Minibinder replacements against 4,5-dihydroxyphthalate decarboxylase

The target is 4,5-dihydroxyphthalate decarboxylase from Burkholderiales.

Target sequence: MSQPSIRIAVGDYDRTRALVDGSVGVEGFETRFATGDLEAIFSQAFQTAEYEVTELSFSNFLIASVRGGCPYVALPIFPSRSFRHSAIYVRAGSGIATPAGLAGKRIGLREYSNTVALVARGMLSDEYGFDPGSCAWFAGDVDHVERDTIDPRNWPKGVNIQAVRGRTLSSMMEAGQLDALIAYTPPAIFGRAGVGRLFPDWRDVEKDYYARTRRFPIMHVIALRRDVAEANPGLPKALLAAFNQAKQVAQDRLAIHQALPVMLPWMQAEAESTQALMGQDFWPYGFEANRDMIETQIRWSHEQGLIPRRPAAEELFPGW

Starting binder: VLRMNYNLADDEDLEELFDYLDENGDGDYDEFRAAIYEARDEADGDPAKTFLAARAALKELGAL

Co-folded model of the target and the binder:
Amino acid sequence: MSQPSIRIAVGDYDRTRALVDGSVGVEGFETRFATGDLEAIFSQAFQTAEYEVTELSFSNFLIASVRGGCPYVALPIFPSRSFRHSAIYVRAGSGIATPAGLAGKRIGLREYSNTVALVARGMLSDEYGFDPGSCAWFAGDVDHVERDTIDPRNWPKGVNIQAVRGRTLSSMMEAGQLDALIAYTPPAIFGRAGVGRLFPDWRDVEKDYYARTRRFPIMHVIALRRDVAEANPGLPKALLAAFNQAKQVAQDRLAIHQALPVMLPWMQAEAESTQALMGQDFWPYGFEANRDMIETQIRWSHEQGLIPRRPAAEELFPGW
Amino acid sequence: VLRMNYNLADDEDLEELFDYLDENGDGDYDEFRAAIYEARDEADGDPAKTFLAARAALKELGAL
């Protein structure tokens, strides 16, 4: 008679808020949510697998899954997605004016194996013929001391990668010791010392990329612990339905303009522009809707040497 | 520290983990080793079940 209880660790997003506040439930289950710092959530999940359901970095989940020790399977629920053309910053004195100019350069990033870097490299390779093996890579803190997420065990053989400790990547770039950065937040030096984006027109480039490829890269995935999935065969579909309902609540609120729910005066115009390009459901969950993107990111991971084989997408998403 | 990018059912991965702990840890990891091998036996060598059993055992020891 009492419903089984599950703990869910997830970031604080508009598309998950209705789950966290309890206005949308998971049918047949009591839920307890942990929200907050995503790096802490990922670190705890990767070290302990404490939560029955957790958000994970796609790249690190893929690496762990292929190695065979991962206690989680993926659900086709993607609370974080982003284009990454805008994540690439260059120093004017480096001689980098186009993606081709990245060849042979010194590139900083937070971690070689993270999903931002996987996607940025994969997109550059597919679209511009970029070879990550031609570069020297520097993994470390961008602007300030952060949680140490560097894991050399995940690094491919034959690529020049080193950890940077005791200084920031921004300070190295300012000193002319780096030529480019891949960063998911604008680095402190952006807009000075000649540091700008590789793609100054990044919004148009990202929209063109989507228009040509229909690819909207996945950053994070919702994962379910294998023992919980075995004990609760109805839970995967109940979770997908609940996450879709919470996402629909958030998408419906973007159409409200009488009392704006977000502090952007032209949010309605942006929502209309996004729907015109990407469709009514511009943040799709579901396995078949995302199969091409999942398979593409698996291929990128394999091509970049992060995984030694290309698993079928169904291996990560069993029962879908 | 226990991480899911180690396949605890694989002898090479375990050796790599224990080498890391011997180089970087502050102590004797014999109980940690024993807990992992026992978890592997309990799980009949299944990698994901080994990880979960090892996590449970290490939590009991206060190592998590």

All structures and binding effects here are computed, so however plausible, they remain unmeasured predictions.

1. With V1I/L2K/L64M, the binder's predicted hold on the target loosens sharply. In the starting design, binder Val1 rests on target Gln47, Leu2 grazes target Phe46 and Gln47, and Leu64 has no lasting contact. The variant cannot be placed reliably. A charged lysine may be a poor neighbor for Phe46, but such light contacts do little to explain the loss. The starting design remains the template.

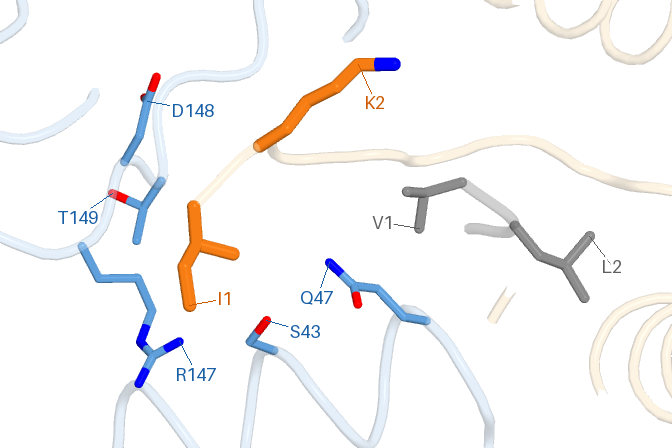
L2K and V1I overlaid on the template's pose near target Ser43, Gln47 and Asp148, with old side chains gray, new ones orange and target residues blue. Dashes in these pictures mark polar contacts in a single prediction; some don't hold up in repeat predictions, and the text doesn't count them.

2. The L2Y/R3L/D46L variant shows better predicted binding and becomes the template. In the binder's N-terminal loop, Tyr2 now lies against target Ser43, Phe46 and Gln47 and hydrogen-bonds to Ser43. Binder position 3 trades arginine's salt bridge with target Asp151 for a backbone hydrogen bond with Phe46, while Leu46, like the aspartate before it, makes no lasting contact. Binder Asn5 gains packing on Phe46 but loses a hydrogen bond to target Asn154. Tyrosine's ring and hydroxyl plausibly suit this partly polar patch, though the three replacements share the credit.

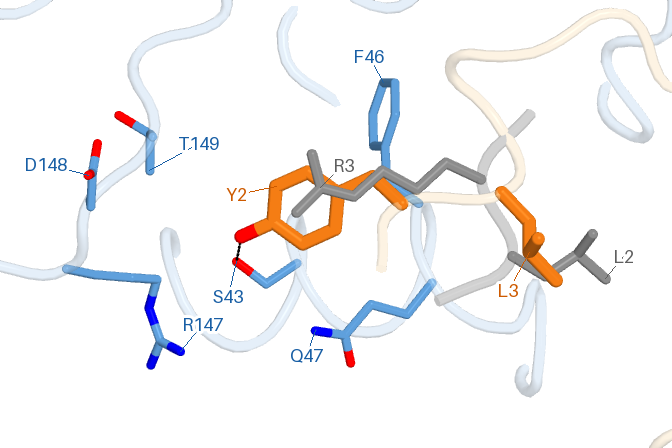
L2Y and R3L near target Ser43, Phe46 and Gln47, with the earlier binder overlaid on the variant's pose.

3. A48P/L52V/R55F counts as a heavy loser for predicted binding, and the template stays. All three sites are in binder helix 3. Ala48 touches target Arg226, and Leu52 sits against target Pro71, Arg225 and Asp227. Arg55, although close to target Arg7 and Arg225, forms a salt bridge with target Glu50 and hydrogen-bonds to the backbone of Thr48 and Ala49. No dependable pose emerges. Phenylalanine cannot make those polar bonds, valine has less reach, and proline may disturb the helix.

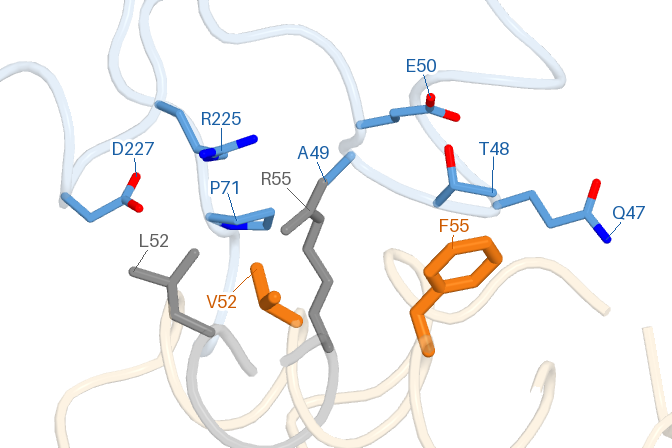
R55F and L52V near target Ala49, Glu50, Pro71 and Arg225.

4. M4A/N5F appears to impair predicted binding severely and is dropped. Binder Met4 nestles among target Phe46, Ala64, Cys70, Pro71 and Tyr72, with a backbone hydrogen bond to Phe46. Binder Asn5 hydrogen-bonds to target Asp151 and has backbone-mediated bonds with Arg67 and Arg153. The variant has no trustworthy placement, perhaps because alanine leaves the hydrophobic pocket unfilled and phenylalanine brings a bulky nonpolar ring into a polar network.

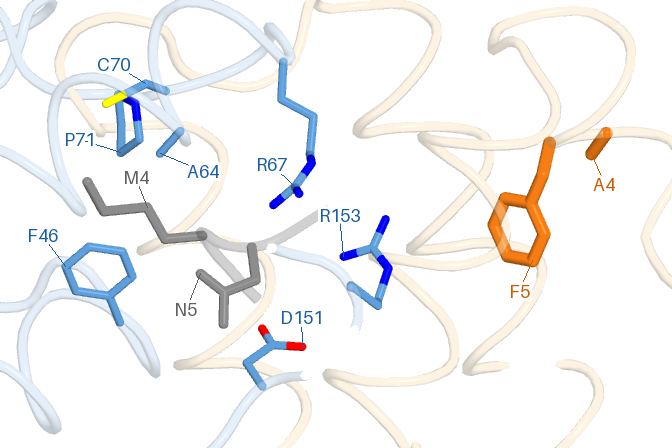
M4A and N5F overlaid on the template's pose near target Phe46, Pro71, Asp151 and Arg153.

5. Here Y2W/A48R/L64V lowers predicted binding greatly, so the template is kept. The variant's position on the target is unresolved. Tryptophan is larger than binder Tyr2 and lacks a hydroxyl to offer target Ser43. Arginine at binder position 48 would put a long, positive side chain beside target Arg226, and valine shortens Leu64, which in this template touches target Thr48. Any of these could contribute.

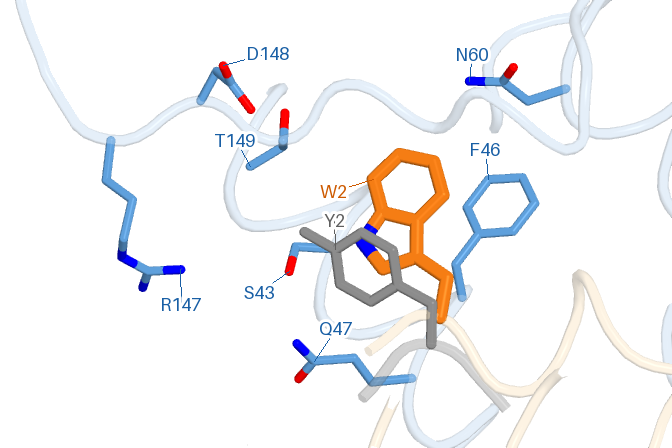
Y2W near target Ser43, Phe46, Gln47 and Thr149.

6. With Y2W/L3I/M4L, the modelled hold on the target loosens drastically, and the template stands. Binder Leu3 and Met4 both make backbone hydrogen bonds with target Phe46, while Tyr2 packs against it. The variant finds no convincing pose. All three side chains stay hydrophobic, which suggests that shape matters too: branched leucine may not follow flexible methionine into its pocket. The tryptophan, shared with round 5, is an equally possible cause.

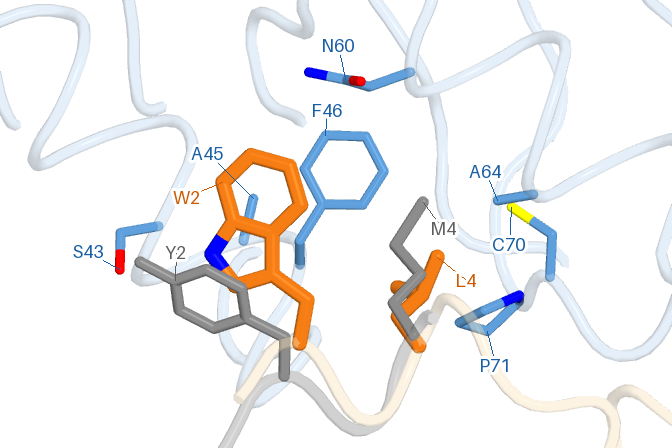
M4L and Y2W near target Ser43, Phe46, Ala64 and Pro71.

7. The L3V/R55K variant shows far poorer predicted binding and is set aside. Its placement is uncertain, although both replacements are conservative. Lysine keeps the charge of binder Arg55 but may not reach target Glu50 and the backbone of Thr48 and Ala49 at once, as a guanidinium group can. Binder Leu3 contacts the target through its backbone, so any harm from β-branched valine is probably an effect on loop shape.

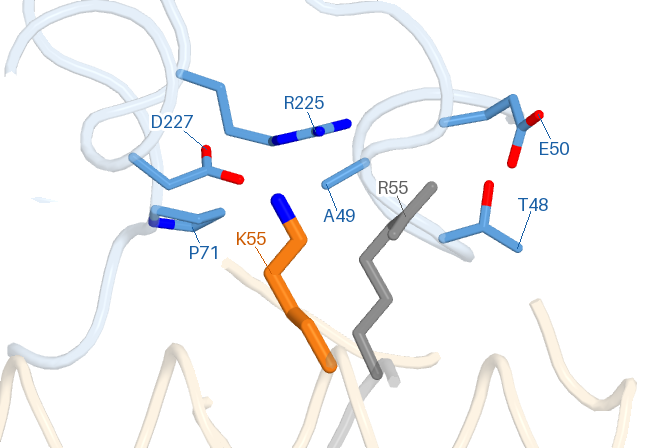
R55K overlaid on the template's pose near target Thr48, Ala49 and Glu50.

8. A48G/F51L/L52A rates as a major loser for predicted binding, leaving the template in place. Binder Phe51 covers target Ala49 and Pro71, Leu52 also leans on Pro71, and Ala48 meets target Arg226. No reliable complex is predicted. Every replacement shrinks a side chain on this face of helix 3, so lost packing is a likely cause, and glycine may also weaken the helix.

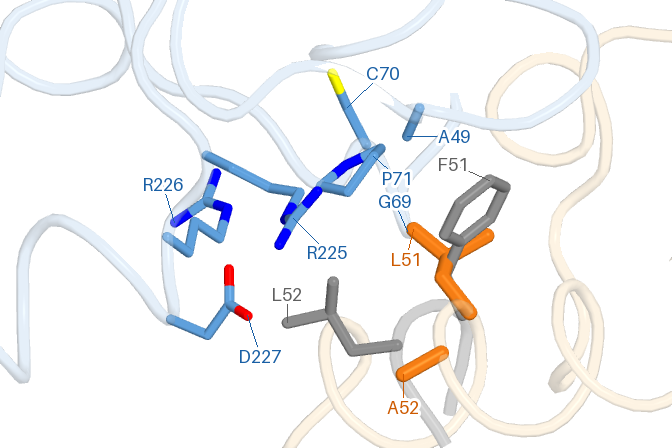
F51L and L52A overlaid on the template's pose near target Ala49, Pro71, Arg225 and Asp227.

9. Y2N/Y6D/A48D appears to impair computed binding badly and is not kept. The binder no longer settles in a credible position. Two rings are removed: binder Tyr2, which lies on target Phe46 and Gln47, and Tyr6, which lies on target Arg153. Aspartates might seem good partners for target Arg153 and Arg226, but any attraction apparently fails to make up for the other changes.

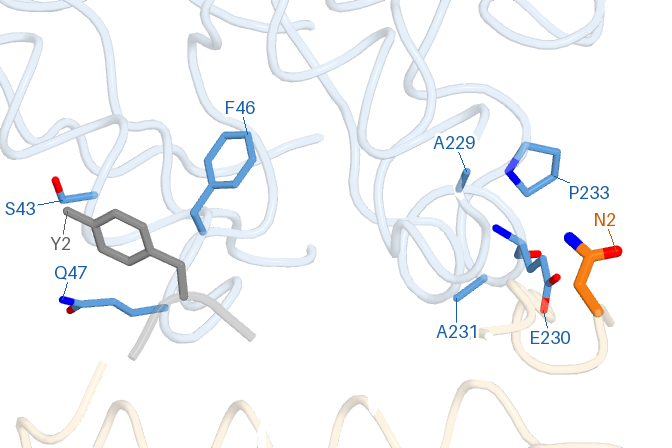
Y2N overlaid on the template's pose near target Ser43, Phe46 and Gln47.

10. Here M4A/A48M/L52K lowers predicted binding steeply, and the template is unchanged. The modelled pose is unreliable. As in round 4, alanine removes most of the binder side chain that fills the pocket between target Phe46 and Tyr72. Methionine adds bulk by target Arg226, and lysine puts a charge where binder Leu52 meets target Pro71 and Arg225. The recurrence makes M4A a suspect without proving it responsible.

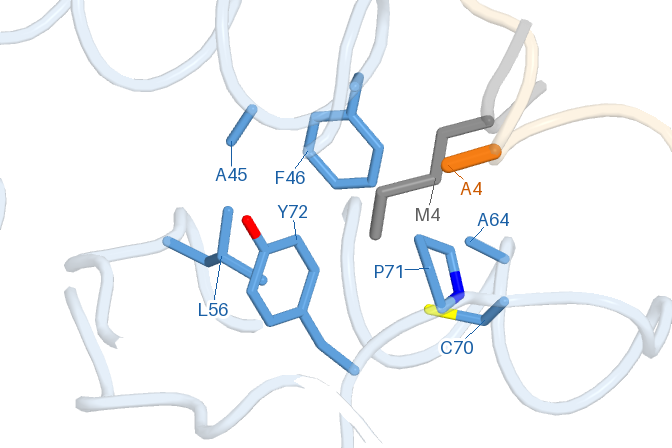
M4A near target Phe46, Ala64, Cys70, Pro71 and Tyr72.

11. With P47S/A48I, the predicted hold on the target tightens, and this variant becomes the template. Binder Ile48 reaches target Pro71 and Asp227 as well as Arg226, which alanine already touched. Ser47 only brushes target Gly69, much as proline did. Binder Phe51 and Arg55 gain packing on target Thr48, while Leu52 leaves Pro71 and Arg55 stops packing on Ala49. The gain could come from isoleucine's extra surface or from serine letting helix 3 settle differently.

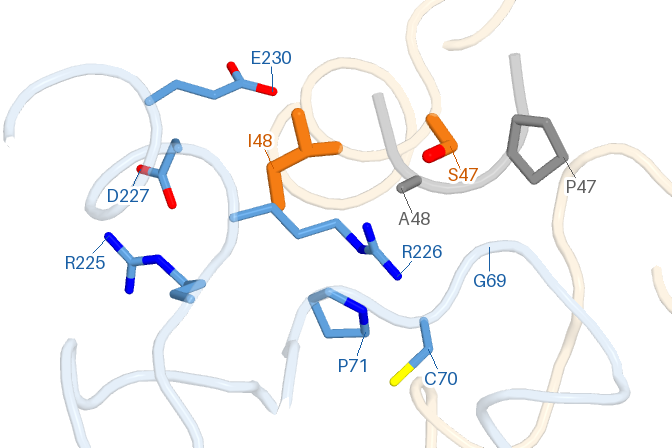
A48I and P47S near target Gly69, Pro71, Arg226 and Asp227.

12. The M4A/N5F/E16D variant shows much poorer predicted binding and is discarded. Like the round 4 variant, it has no dependable pose. Glu16 in binder helix 1 forms a salt bridge with target Arg153, and the shorter aspartate may fall short of it. M4A/N5F was already enough to upset the previous template, so little can be inferred about E16D.

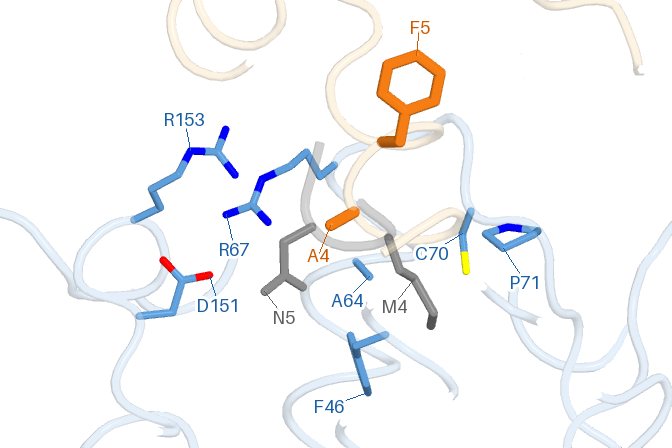
M4A and N5F overlaid on the template's pose near target Phe46, Arg67, Pro71 and Asp151.

13. N5K/I48A/F51D is a substantial loser for predicted binding, so the template stays. The variant cannot be positioned with any certainty. Lysine could pair with target Asp151, but it may be too long for the site of binder Asn5 and repelled by target Arg67 and Arg153. Aspartate puts a charge where binder Phe51 covers target Thr48, Ala49 and Pro71. Alanine at position 48 is a less likely cause, since earlier templates carry it.

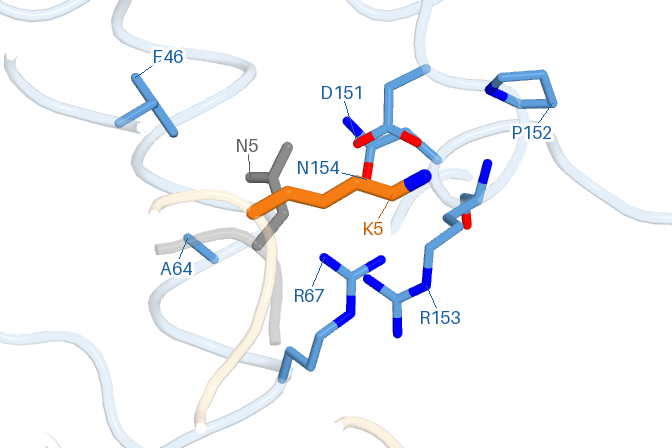
N5K overlaid on the template's pose near target Arg67, Asp151 and Arg153.

14. L3E/N5Y/N7Q appears to impair predicted binding heavily and is left behind. No well-defined pose results. Glutamate adds a charge at binder position 3, whose backbone pairs with target Phe46, and tyrosine may crowd the polar site of Asn5. Binder Asn7 rests on target Arg67 and Gly68 and hydrogen-bonds to the Arg67 backbone, a spacing that the longer glutamine may not preserve.

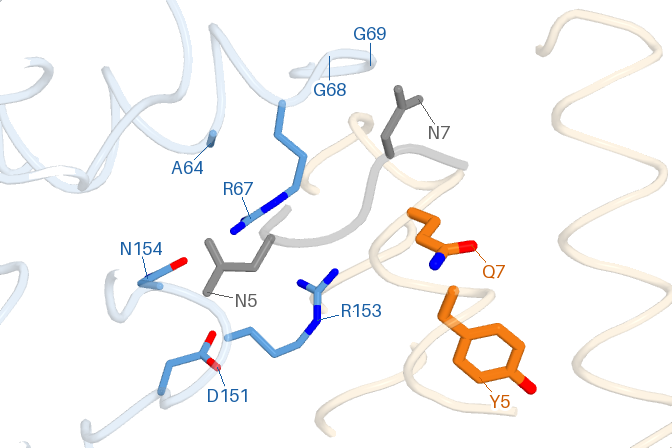
N5Y and N7Q overlaid on the template's pose near target Arg67, Gly68, Asp151 and Arg153.

15. Here L14I/F18A/I48A raises predicted binding greatly, and the variant becomes the template. Binder positions 14 and 18, in helix 1, have no lasting target contact before or after. Ala48 keeps isoleucine's contacts with target Pro71, Arg226 and Asp227, so the larger side chain is evidently not required. Binder Asn7 gains a hydrogen bond to the target Gly69 backbone, Ser47 packs on Gly69, and Leu52 moves from target Asp227 to Ala49. Binder Arg55 loses its bonds with target Glu50 and the Ala49 backbone. These shifts hardly explain so large a gain, and repacking within the binder may contribute.

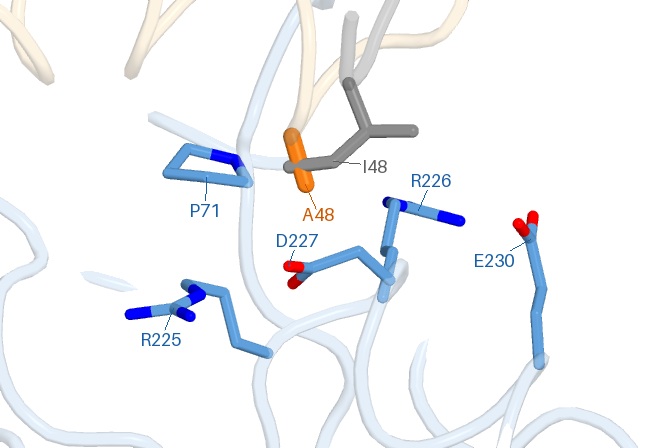
I48A near target Pro71, Arg225, Arg226 and Asp227.

The round 15 design is the best overall, with a confidently modelled interface and far better predicted binding than the start. It carries L2Y/R3L/L14I/F18A/D46L/P47S, with position 48 back to alanine.

Final binder: VYLMNYNLADDEDIEELADYLDENGDGDYDEFRAAIYEARDEADGLSAKTFLAARAALKELGAL

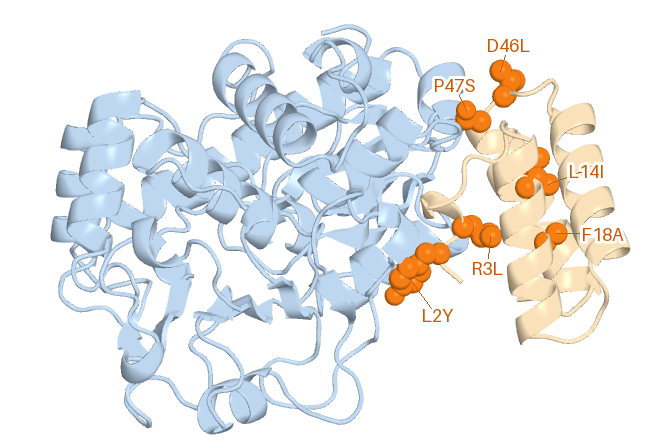
The whole final complex, with the target pale blue, the binder pale orange and side chains that differ from the start as orange spheres.

The predictions favor a binder whose N-terminal loop pairs its backbone with target Phe46 at positions 3 and 4. They favor tyrosine at binder position 2, bonding to target Ser43 and the Asp148 backbone, and flexible, hydrophobic methionine at 4, among target Phe46, Cys70, Pro71 and Tyr72. Compact asparagines at binder positions 5 and 7 suit target Asp151 and the Arg67 to Gly69 stretch. Target Arg153 is met by the ring of binder Tyr6 and the acidic Asp13 and Glu16.

On binder helix 3, the favored face has a small serine at 47, alanine at 48 (isoleucine also fits), and hydrophobic Phe51 and Leu52 over target Thr48, Ala49, Pro71 and Arg225. Binder Arg55 rests on Thr48, and its salt bridge appears dispensable.

The predictions disfavor shrinking or branching binder Met4, enlarging Asn5 or Asn7, exchanging Tyr2 for tryptophan or asparagine, trimming Phe51 or Leu52, and adding charge at 48, 51 or 52. Every round combines replacements, so these preferences are inferred from groups of changes and are not established for any single one.